How does a binder cover a patch of greasy side chains when arginines and polar backbone groups lie right beside it? Burying hydrocarbon is favorable, but a polar group stripped of water needs a new partner. That is the problem on our target, the lasso peptide biosynthesis B2 protein from Rhodococcus.

Here is the target sequence: MSFQTTFERPNRHVSPGMRLLATVCIALSRLLIRLRVTVLVRVLTFLSRTARAANHWQAERSRDAVVVSSIYCAEQNGCLLRSTSASLLCLVRYRRWPAWVVGVQSREPFAAHAWIEVDKVPVGEAKLIAQFRPLIEVPGRP

And here is the starting binder, a nanobody: QVQLVETGGGLVQPGGSLRLSCTASGFTFKDNFMTWYRQAPGKQRELVAVIDVELGKTNYTDSVRGRFTISRDNTKNMVYLQMNSLKPEDTAVYYCNVLGGKSWGQGTQVTVSS

In silico complex, binder last:
């Protein structure tokens, strides 16, 4: 049994088709994250209405594909690109939406971080995310 | 450049209410999330509430959910925090800011004491 953090390379094969989809979703996400945060949240909220909540497997596979397909998505500072891309890929590939979440450290310094969740459990980055309080949540339909 | 002025604090008995106001300038107000934080004596500043200024969506830290209400007036570039059912543990200096902002105002003191 192997425990991997989200900042390590996934130990799973990601098919060429899945990598292609991930690359497209990352490209779209690069455009989306240039928007102001409120506009981005509105766009993601609209998309989230089209799908029911993802299960853990769907969200994990989507996130893994994104991390493997872009070095920026593998790095801690790429959290917005990573989380947005994983949500889009999950929607496109599985027609499901993992909750997209932005949180802030509850104490100074109030750093912001973005991630995805299933059933209120972060997908990847669990130890880092424990120090953050969710502020903005964009869940799929129940 | 970003300027934040908090007002409305005061001394109140437990169970009382206060309404805080925040005047914000130096950024495009409606395109942002605005937040309230508080800092109790001897403690670090902590998050209280957030609002999507354009859409009006809100969220709160658990300790104030149901008691505090964040709101805004986009015509006046103002954010408010209505604080009901105040408890002694709510005693703090309250600050507003844009989400991710690094400039702070002076804050406004709220004291809940019998």
């Amino acid at each position: 049994m192997s425990f991997q953090t989200t900042f390590e390379r996934p130990n799973r094969h990601v098919s060429p088709g899945m990598r292609l989809l991930a690359t497209v979703c990352i490209a779209l996400s690069r455009l989306l994250i240039r928007l102001r945060v409120t506009v981005l949240v509105r766009v993601l909220t609209f998309l989230s209405r089209t799908a029911r909540a993802a299960n853990h497997w769907q969200a994990e596979r989507s996130r893994d594909a994104v991390v493997v397909s872009s070095i920026y998505c593998a790095e801690q500072n790429g959290c917005l690109l990573r989380s947005t891309s994983a949500s889009l890929l999950c929607l496109v590939r599985y027609r499901r939406w993992p909750a997209w979440v932005v949180g802030v450290q509850s104490r100074e310094p109030f750093a912001a971080h973005a991630w995805i969740e299933v059933d209120k459990v972060p997908v990847g980055e669990a130890k880092l995310i424990a120090q953050f309080r969710p502020l903005i949540e964009v869940p799929g339909r129940p | 450049q970003v300027q934040l002025v908090e007002t409305g604090g005061g001394l109140v008995q437990p169970g009382g209410s206060l309404r805080l106001s925040c005047t914000a300038s130096g950024f495009t107000f409606k395109d942002n999330f605005m937040t309230w934080y508080r800092q109790a004596p001897g403690k670090q500043r902590e998050l209280v509430a957030v609002i999507d200024v354009e859409l009006g969506k809100t969220n709160y830290t658990d300790s104030v959910r149901g008691r505090f209400t964040i709101s805004r007036d986009n015509t006046k570039n103002m954010v408010y925090l209505q604080m009901n059912s105040l408890k002694p543990e709510d005693t703090a200096v309250y600050y507003c800011n844009v989400l991710g902002g690094k400039s702070w105002g002076q804050g406004t003191q709220v004291t809940v004491s019998s």

Every structure and every effect on binding that I describe comes from computation rather than experiment. Numbering runs sequentially along each chain, not by an antibody scheme. Each round mutates the best binder so far, which I call the parent sequence.

We begin with Lys30→Arg + Asp52→Tyr + Leu99→Ile, and predicted affinity rises sharply. The starting nanobody has no reliable placement on the target, but this one does. Its Tyr52, in CDR2, lies against target Val37, Leu135 and Ile136 and hydrogen-bonds to target Thr38, backbone included. In CDR3, Ile99 meets target Val104 and Ala111, while Arg30 in CDR1 makes no lasting contact. A ring tipped with a hydroxyl plausibly suits this mixed surface, though the three mutations share the credit. All are carried forward.

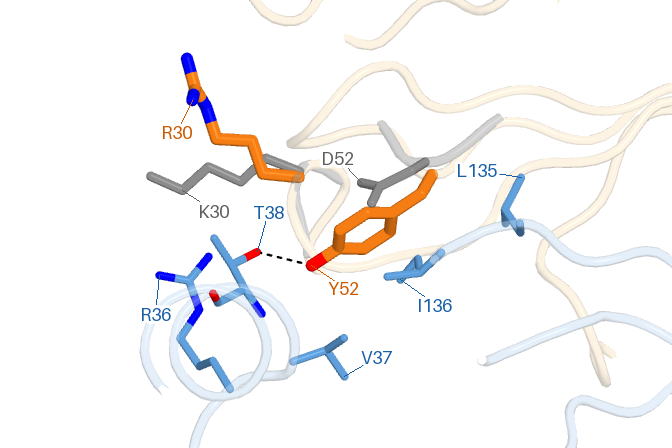
Asp52→Tyr and Lys30→Arg near target Arg36, Val37, Thr38, Leu135 and Ile136, with the old binder laid onto the new pose, old side chains gray, new ones orange and target residues blue. Only one of the repeated predictions is pictured each time, with dashes for its possible hydrogen bonds; a bond that most other predictions lack is treated as absent in the text.

Next comes Ile51→Leu + Lys57→Arg + Ile99→Tyr, a poorer predicted binder. Little changes at the two CDR2 positions, but Tyr99 leaves target Val104 and Ala111 for Phe110. The binder's Phe33 also picks up target Phe110, giving up Val102 and Ile136. A tyrosine may be too bulky for the spot isoleucine occupies, shifting the interface. The parent sequence stays.

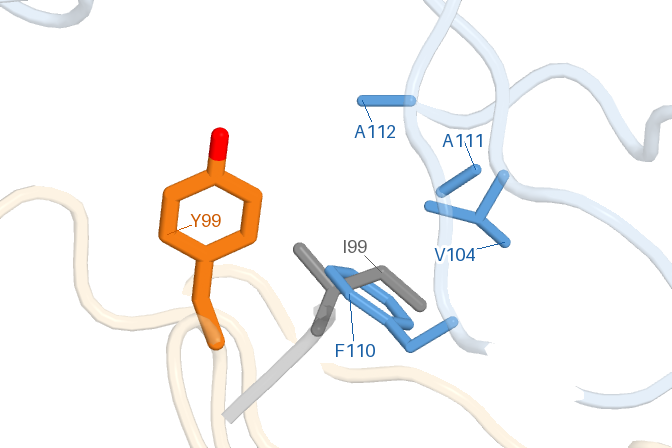
Ile99→Tyr beside target Val104, Phe110, Ala111 and Ala112.

With Phe33→Val + Tyr52→Leu + Asn59→Glu, predicted affinity falls. Phe33 in CDR1 spans the target's strand residues Val102, Val104, Leu135 and Ile136, whereas valine reaches only Leu135. Leu52 keeps some hydrophobic contact but has no hydroxyl for target Thr38, and Glu59 in CDR2 loses asparagine's hydrogen bond to the backbone of target Pro134. Any of these losses could matter.

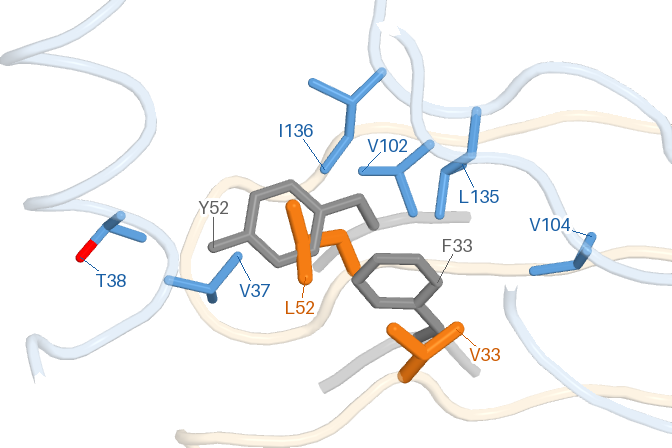
Tyr52→Leu and Phe33→Val with target Val37, Thr38, Val102, Val104, Leu135 and Ile136.

Round four, Thr28→Asn + Tyr52→Asp + Ile99→Leu + Gly101→Asn, gives a poorer predicted binder. Neither new asparagine engages the target, and Leu99 still covers target Val104 and Ala111, adding Phe110 and Ala112. Asp52, however, only grazes the surface that tyrosine covers. I suspect that a short, charged side chain is a poor match for target Leu135 and Ile136.

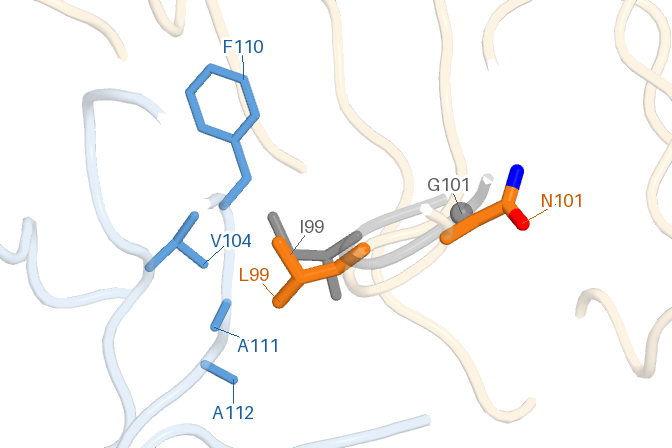
Ile99→Leu and Gly101→Asn with target Val104, Phe110, Ala111 and Ala112.

Now take Val50→Phe + Tyr52→Val + Glu54→Tyr, all in CDR2. Predicted affinity falls steeply. In the parent sequence, Val50 nestles against target Val104 and Leu135, and Glu54 rests on target Thr38. The variant cannot be placed with confidence, so I can only infer that crowding at 50, or removing the ring at 52, spoils the fit.

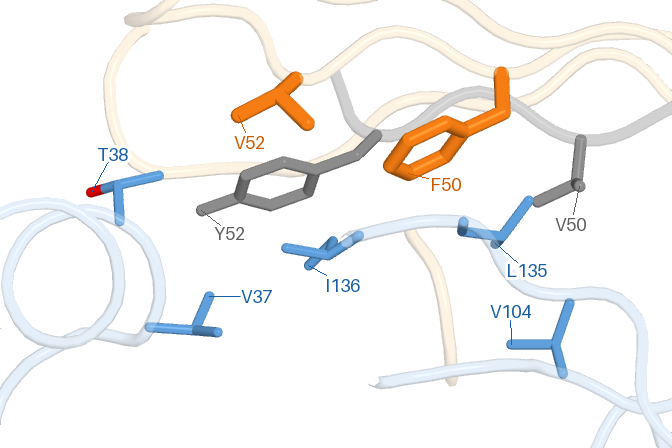
Tyr52→Val and Val50→Phe with target Val37, Thr38, Val104, Leu135 and Ile136.

The pair Phe33→Met + Ile99→Ala makes a poorer predicted binder. Of phenylalanine's partners, methionine keeps only target Leu135, and alanine touches target Phe110 in place of Val104 and Ala111. Both replacements are nonpolar, which suggests that covering these strands takes shape and reach as well as grease.

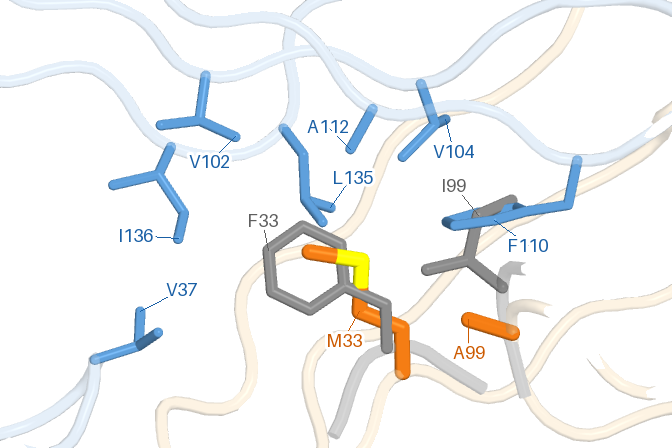
Phe33→Met and Ile99→Ala amid target residues including Val102, Val104, Phe110 and Leu135.

In round seven we have Asp31→Tyr + Phe33→Ile + Asn59→Val + Gly100→Leu, and predicted affinity falls a long way. No convincing complex emerges, so consider what is removed. Asp31 in CDR1 forms a salt bridge with target Arg36 and hydrogen bonds to the backbone of target Val37 and Thr38, work well suited to a compact carboxylate. The ring at binder position 33 and the amide at 59 disappear with it.

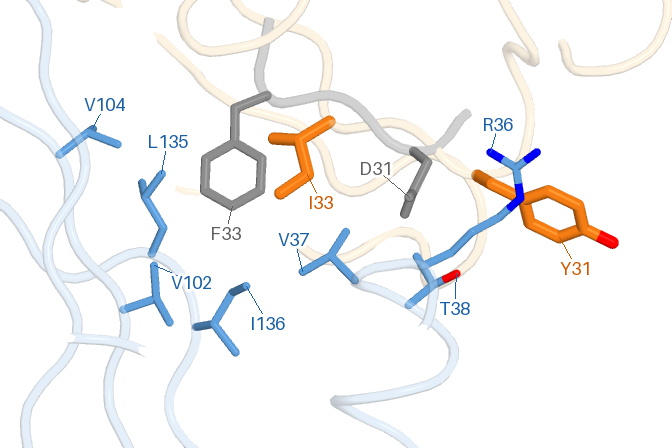
Phe33→Ile and Asp31→Tyr with target Arg36, Val37, Thr38 and nearby strand residues.

What about Val50→Leu + Leu55→Glu? This is a far poorer predicted binder, with no dependable pose. Leucine may overfill the space beside target Val104 and Leu135. Meanwhile, Leu55 in CDR2 brushes target Val41, so glutamate would bring charge toward a nonpolar helix residue. We cannot separate the two effects.

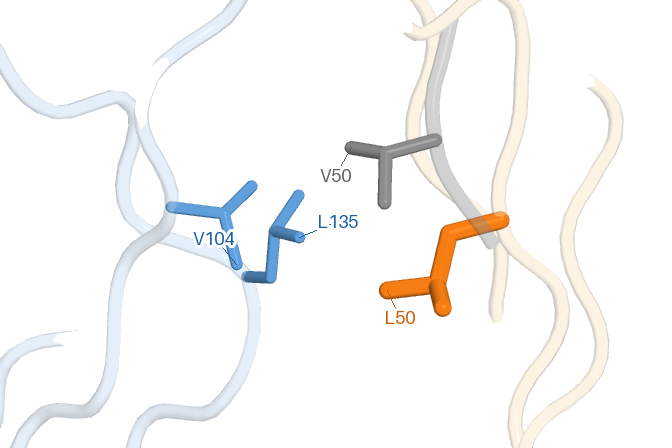
Val50→Leu beside target Val104 and Leu135.

Then comes Arg30→Leu + Ile99→Val, and predicted affinity rises. Valine keeps isoleucine's branching with one carbon fewer, holding on to target Val104 and Ala111 and adding Ala112. Elsewhere, binder Glu54 gains a hydrogen bond to target Thr38, and binder Leu55 settles onto target Val41. Perhaps the smaller side chain lets the surfaces seat more closely. Position 30 has no steady contact either way, though it may contribute indirectly. Both mutations enter the parent sequence.

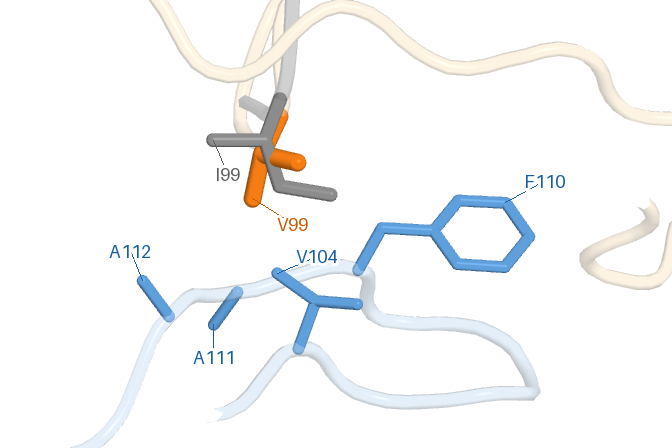
Ile99→Val beside target Val104, Phe110, Ala111 and Ala112.

With Thr28→Asp + Glu54→Asp, predicted affinity is essentially unchanged. Asp28 in CDR1 gains a salt bridge to target Arg36, while binder positions 31 and 54 lose theirs. Asp54 still hydrogen-bonds to target Thr38, and binder Asp31 now bonds to the backbone of target Val37. It looks like an even trade around one arginine, and the pair is not kept.

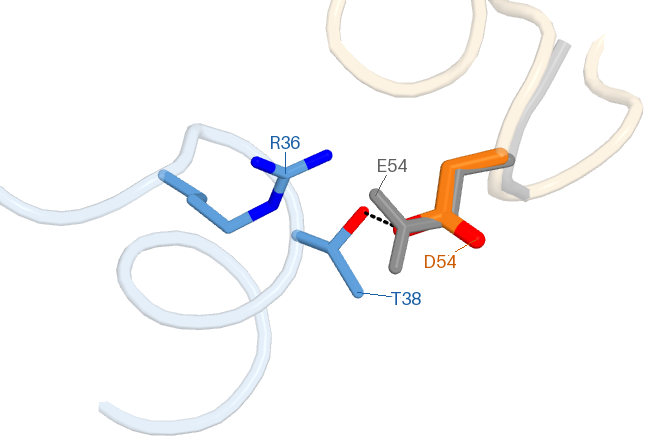
Glu54→Asp beside target Arg36 and Thr38.

Round eleven combines Leu55→Thr + Lys57→Ile + Asn59→Tyr + Val99→Ile and yields a much poorer predicted binder. In the parent sequence, Leu55 covers target Thr38 and Val41, Lys57 lies along target Leu135, and Asn59 bonds to the target backbone. The variant's placement is uncertain. Since Ile99 is tolerated in an earlier parent sequence, the CDR2 mutations are the likelier cause.

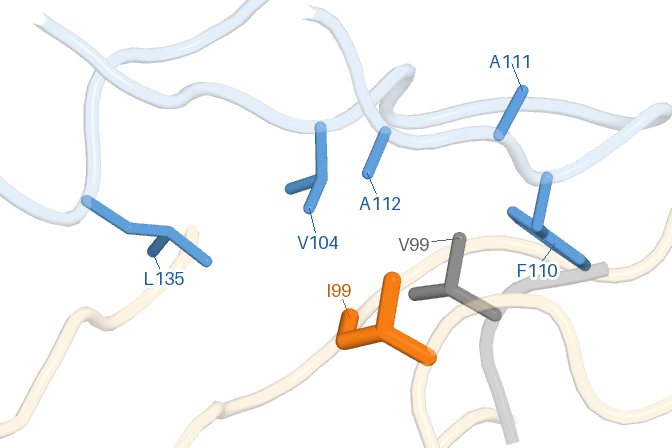
Val99→Ile with target Val104, Phe110, Ala111, Ala112 and Leu135.

For Asp31→Leu + Thr58→Ser + Gly100→Met, predicted affinity falls sharply. Leucine cannot keep the salt bridge to target Arg36, and the binder's framework Arg45 comes off target Phe110. Position 58 skims target Leu135 as before. Met100 does gain contact with target Ala111, but that apparently cannot make up for the losses.

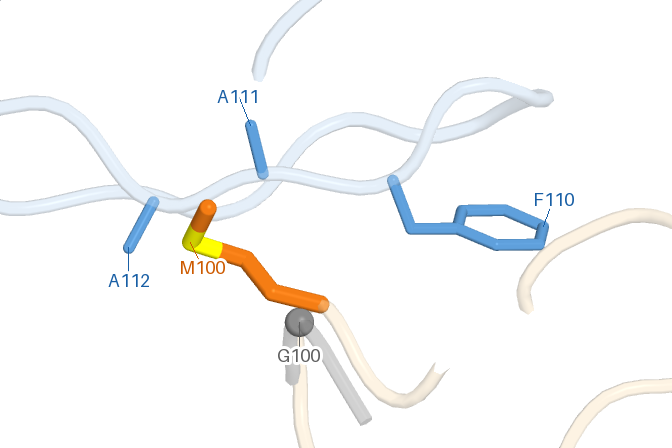
Gly100→Met beside target Phe110, Ala111 and Ala112.

We turn to Phe33→Tyr + Val50→Met + Glu54→Asp + Asn59→Met, a far poorer predicted binder. There is no trustworthy complex to inspect. The mutations add a hydroxyl where Phe33 meets pure hydrocarbon, lengthen the side chain facing target Val104 and Leu135, and remove the amide that bonds to target Pro134. Each is a plausible cost, while Asp54 appears harmless in round ten.

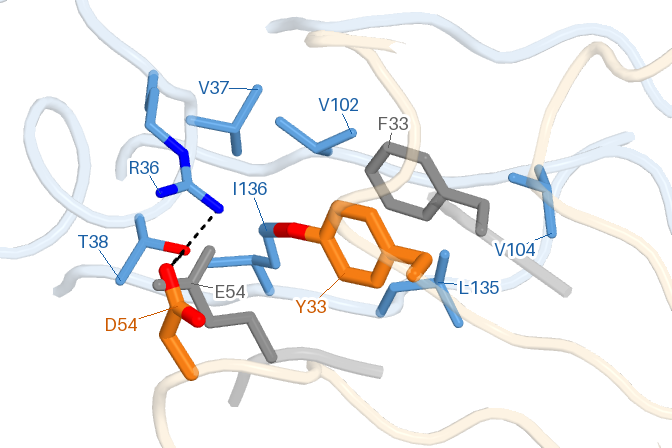
Phe33→Tyr and Glu54→Asp amid target residues including Arg36, Thr38, Val102 and Leu135.

Under Asp31→Asn + Val50→Ile + Ile51→Leu, predicted affinity falls heavily. Asparagine has aspartate's shape without its charge, and the link to target Arg36 vanishes. Ile50 keeps target Leu135 but loses Val104, while position 51 stays marginal. Binder Phe33 and Val99 also let go of target Val102 and Ala111, respectively. Even conservative substitutions seem able to loosen this interface widely.

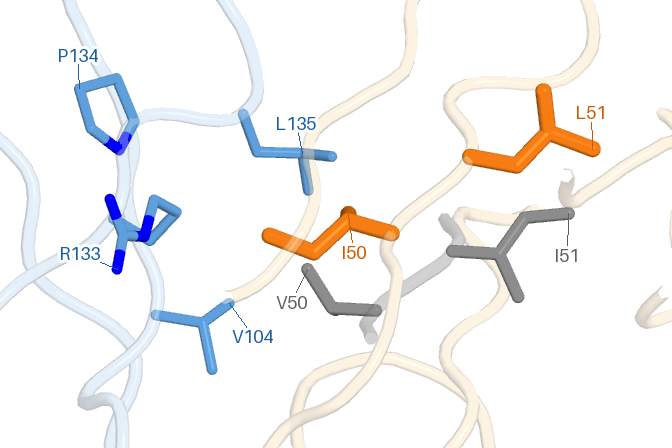
Val50→Ile and Ile51→Leu with target Val104, Arg133, Pro134 and Leu135.

Round fifteen is Tyr52→Asn + Lys57→Thr + Val99→Arg, and the result is a much poorer predicted binder. Asn52 hardly reaches target Val37 and Ile136 and makes no bond to Thr38. Arg99 abandons the target's Val104, Ala111 and Ala112 for Phe110, as we might expect of a long, charged residue on a small nonpolar patch. Thr57 gains a hydrogen bond to the backbone of target Leu135, but binder Asp31 loses its salt bridge.

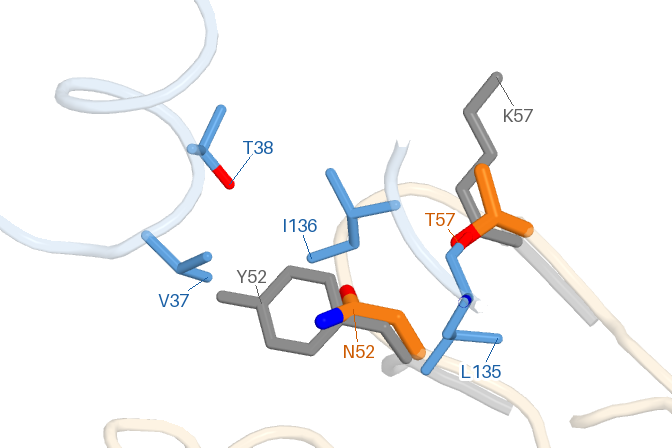
Tyr52→Asn and Lys57→Thr with target Val37, Thr38, Leu135 and Ile136.

Next, Thr28→Asp + Asn32→Ser + Glu54→Asp + Gly101→Asn gives a better predicted binder. As in round ten, Asp28 takes over the salt bridge to target Arg36, Asp54 holds target Thr38, and binder Asp31 bonds to the backbone of target Val37. The two aspartate mutations alone are neutral, so the gain seems to need Ser32, Asn101 or both. Neither steadily touches the target, and the contacts do not explain their effect. All four join the parent sequence.

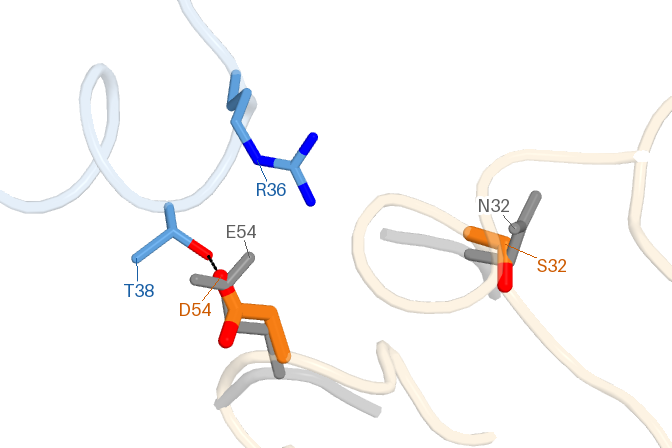
Glu54→Asp and Asn32→Ser with target Arg36 and Thr38.

With Asp31→Gln + Val50→Ile + Leu55→Val, predicted affinity falls steeply, and no well-defined complex remains. Glutamine is longer than the aspartate that fits against target Arg36 and Val37, and it is uncharged. Isoleucine adds bulk near target Val104, and valine shortens the reach toward target Val41. Any could be responsible, and none is kept.

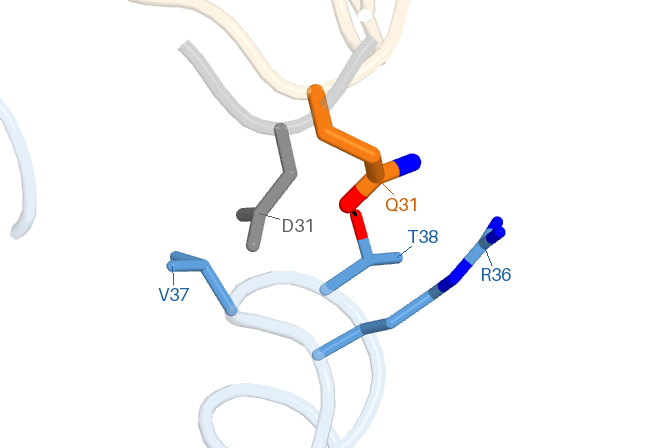
Asp31→Gln beside target Arg36, Val37 and Thr38.

The best design overall is therefore the one from round sixteen, a far better predicted binder than the start, with a confidently modelled interface. Relative to the start, it carries Thr28→Asp + Lys30→Leu + Asn32→Ser + Asp52→Tyr + Glu54→Asp + Leu99→Val + Gly101→Asn.

Its sequence is: QVQLVETGGGLVQPGGSLRLSCTASGFDFLDSFMTWYRQAPGKQRELVAVIYVDLGKTNYTDSVRGRFTISRDNTKNMVYLQMNSLKPEDTAVYYCNVVGNKSWGQGTQVTVSS

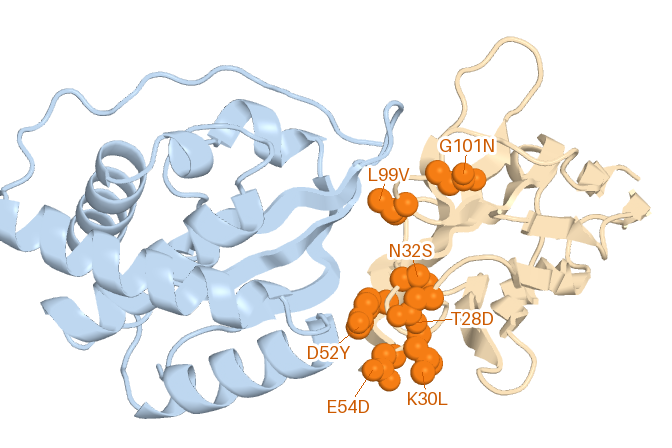
The whole final complex, with the target pale blue, the binder pale orange and side chains that differ from the start as orange spheres.

So what does this target want? Because the mutations come in groups, each preference is an inference. Over the target's nonpolar strands, the predictions favor closely fitted hydrophobic side chains: phenylalanine at binder position 33, valine at 50, and a small branched residue, preferably valine, at 99. They favor tyrosine at 52, to cover target Val37 and Ile136 while bonding to Thr38. The binder's framework takes part too, with Tyr37, Arg45 and Trp104 against target Phe110, and Asp62 paired with target Arg133.

Around that core, the predictions favor aspartate at binder position 31 beside target Arg36, either acid at 54 for target Thr38, leucine at 55 for target Val41, and asparagine at 59 for the backbone of target Pro134. They disfavor designs that enlarge the binder's Val50, replace its Asp31 or its rings at 33 and 52, or put a very small, aromatic or charged side chain at 99.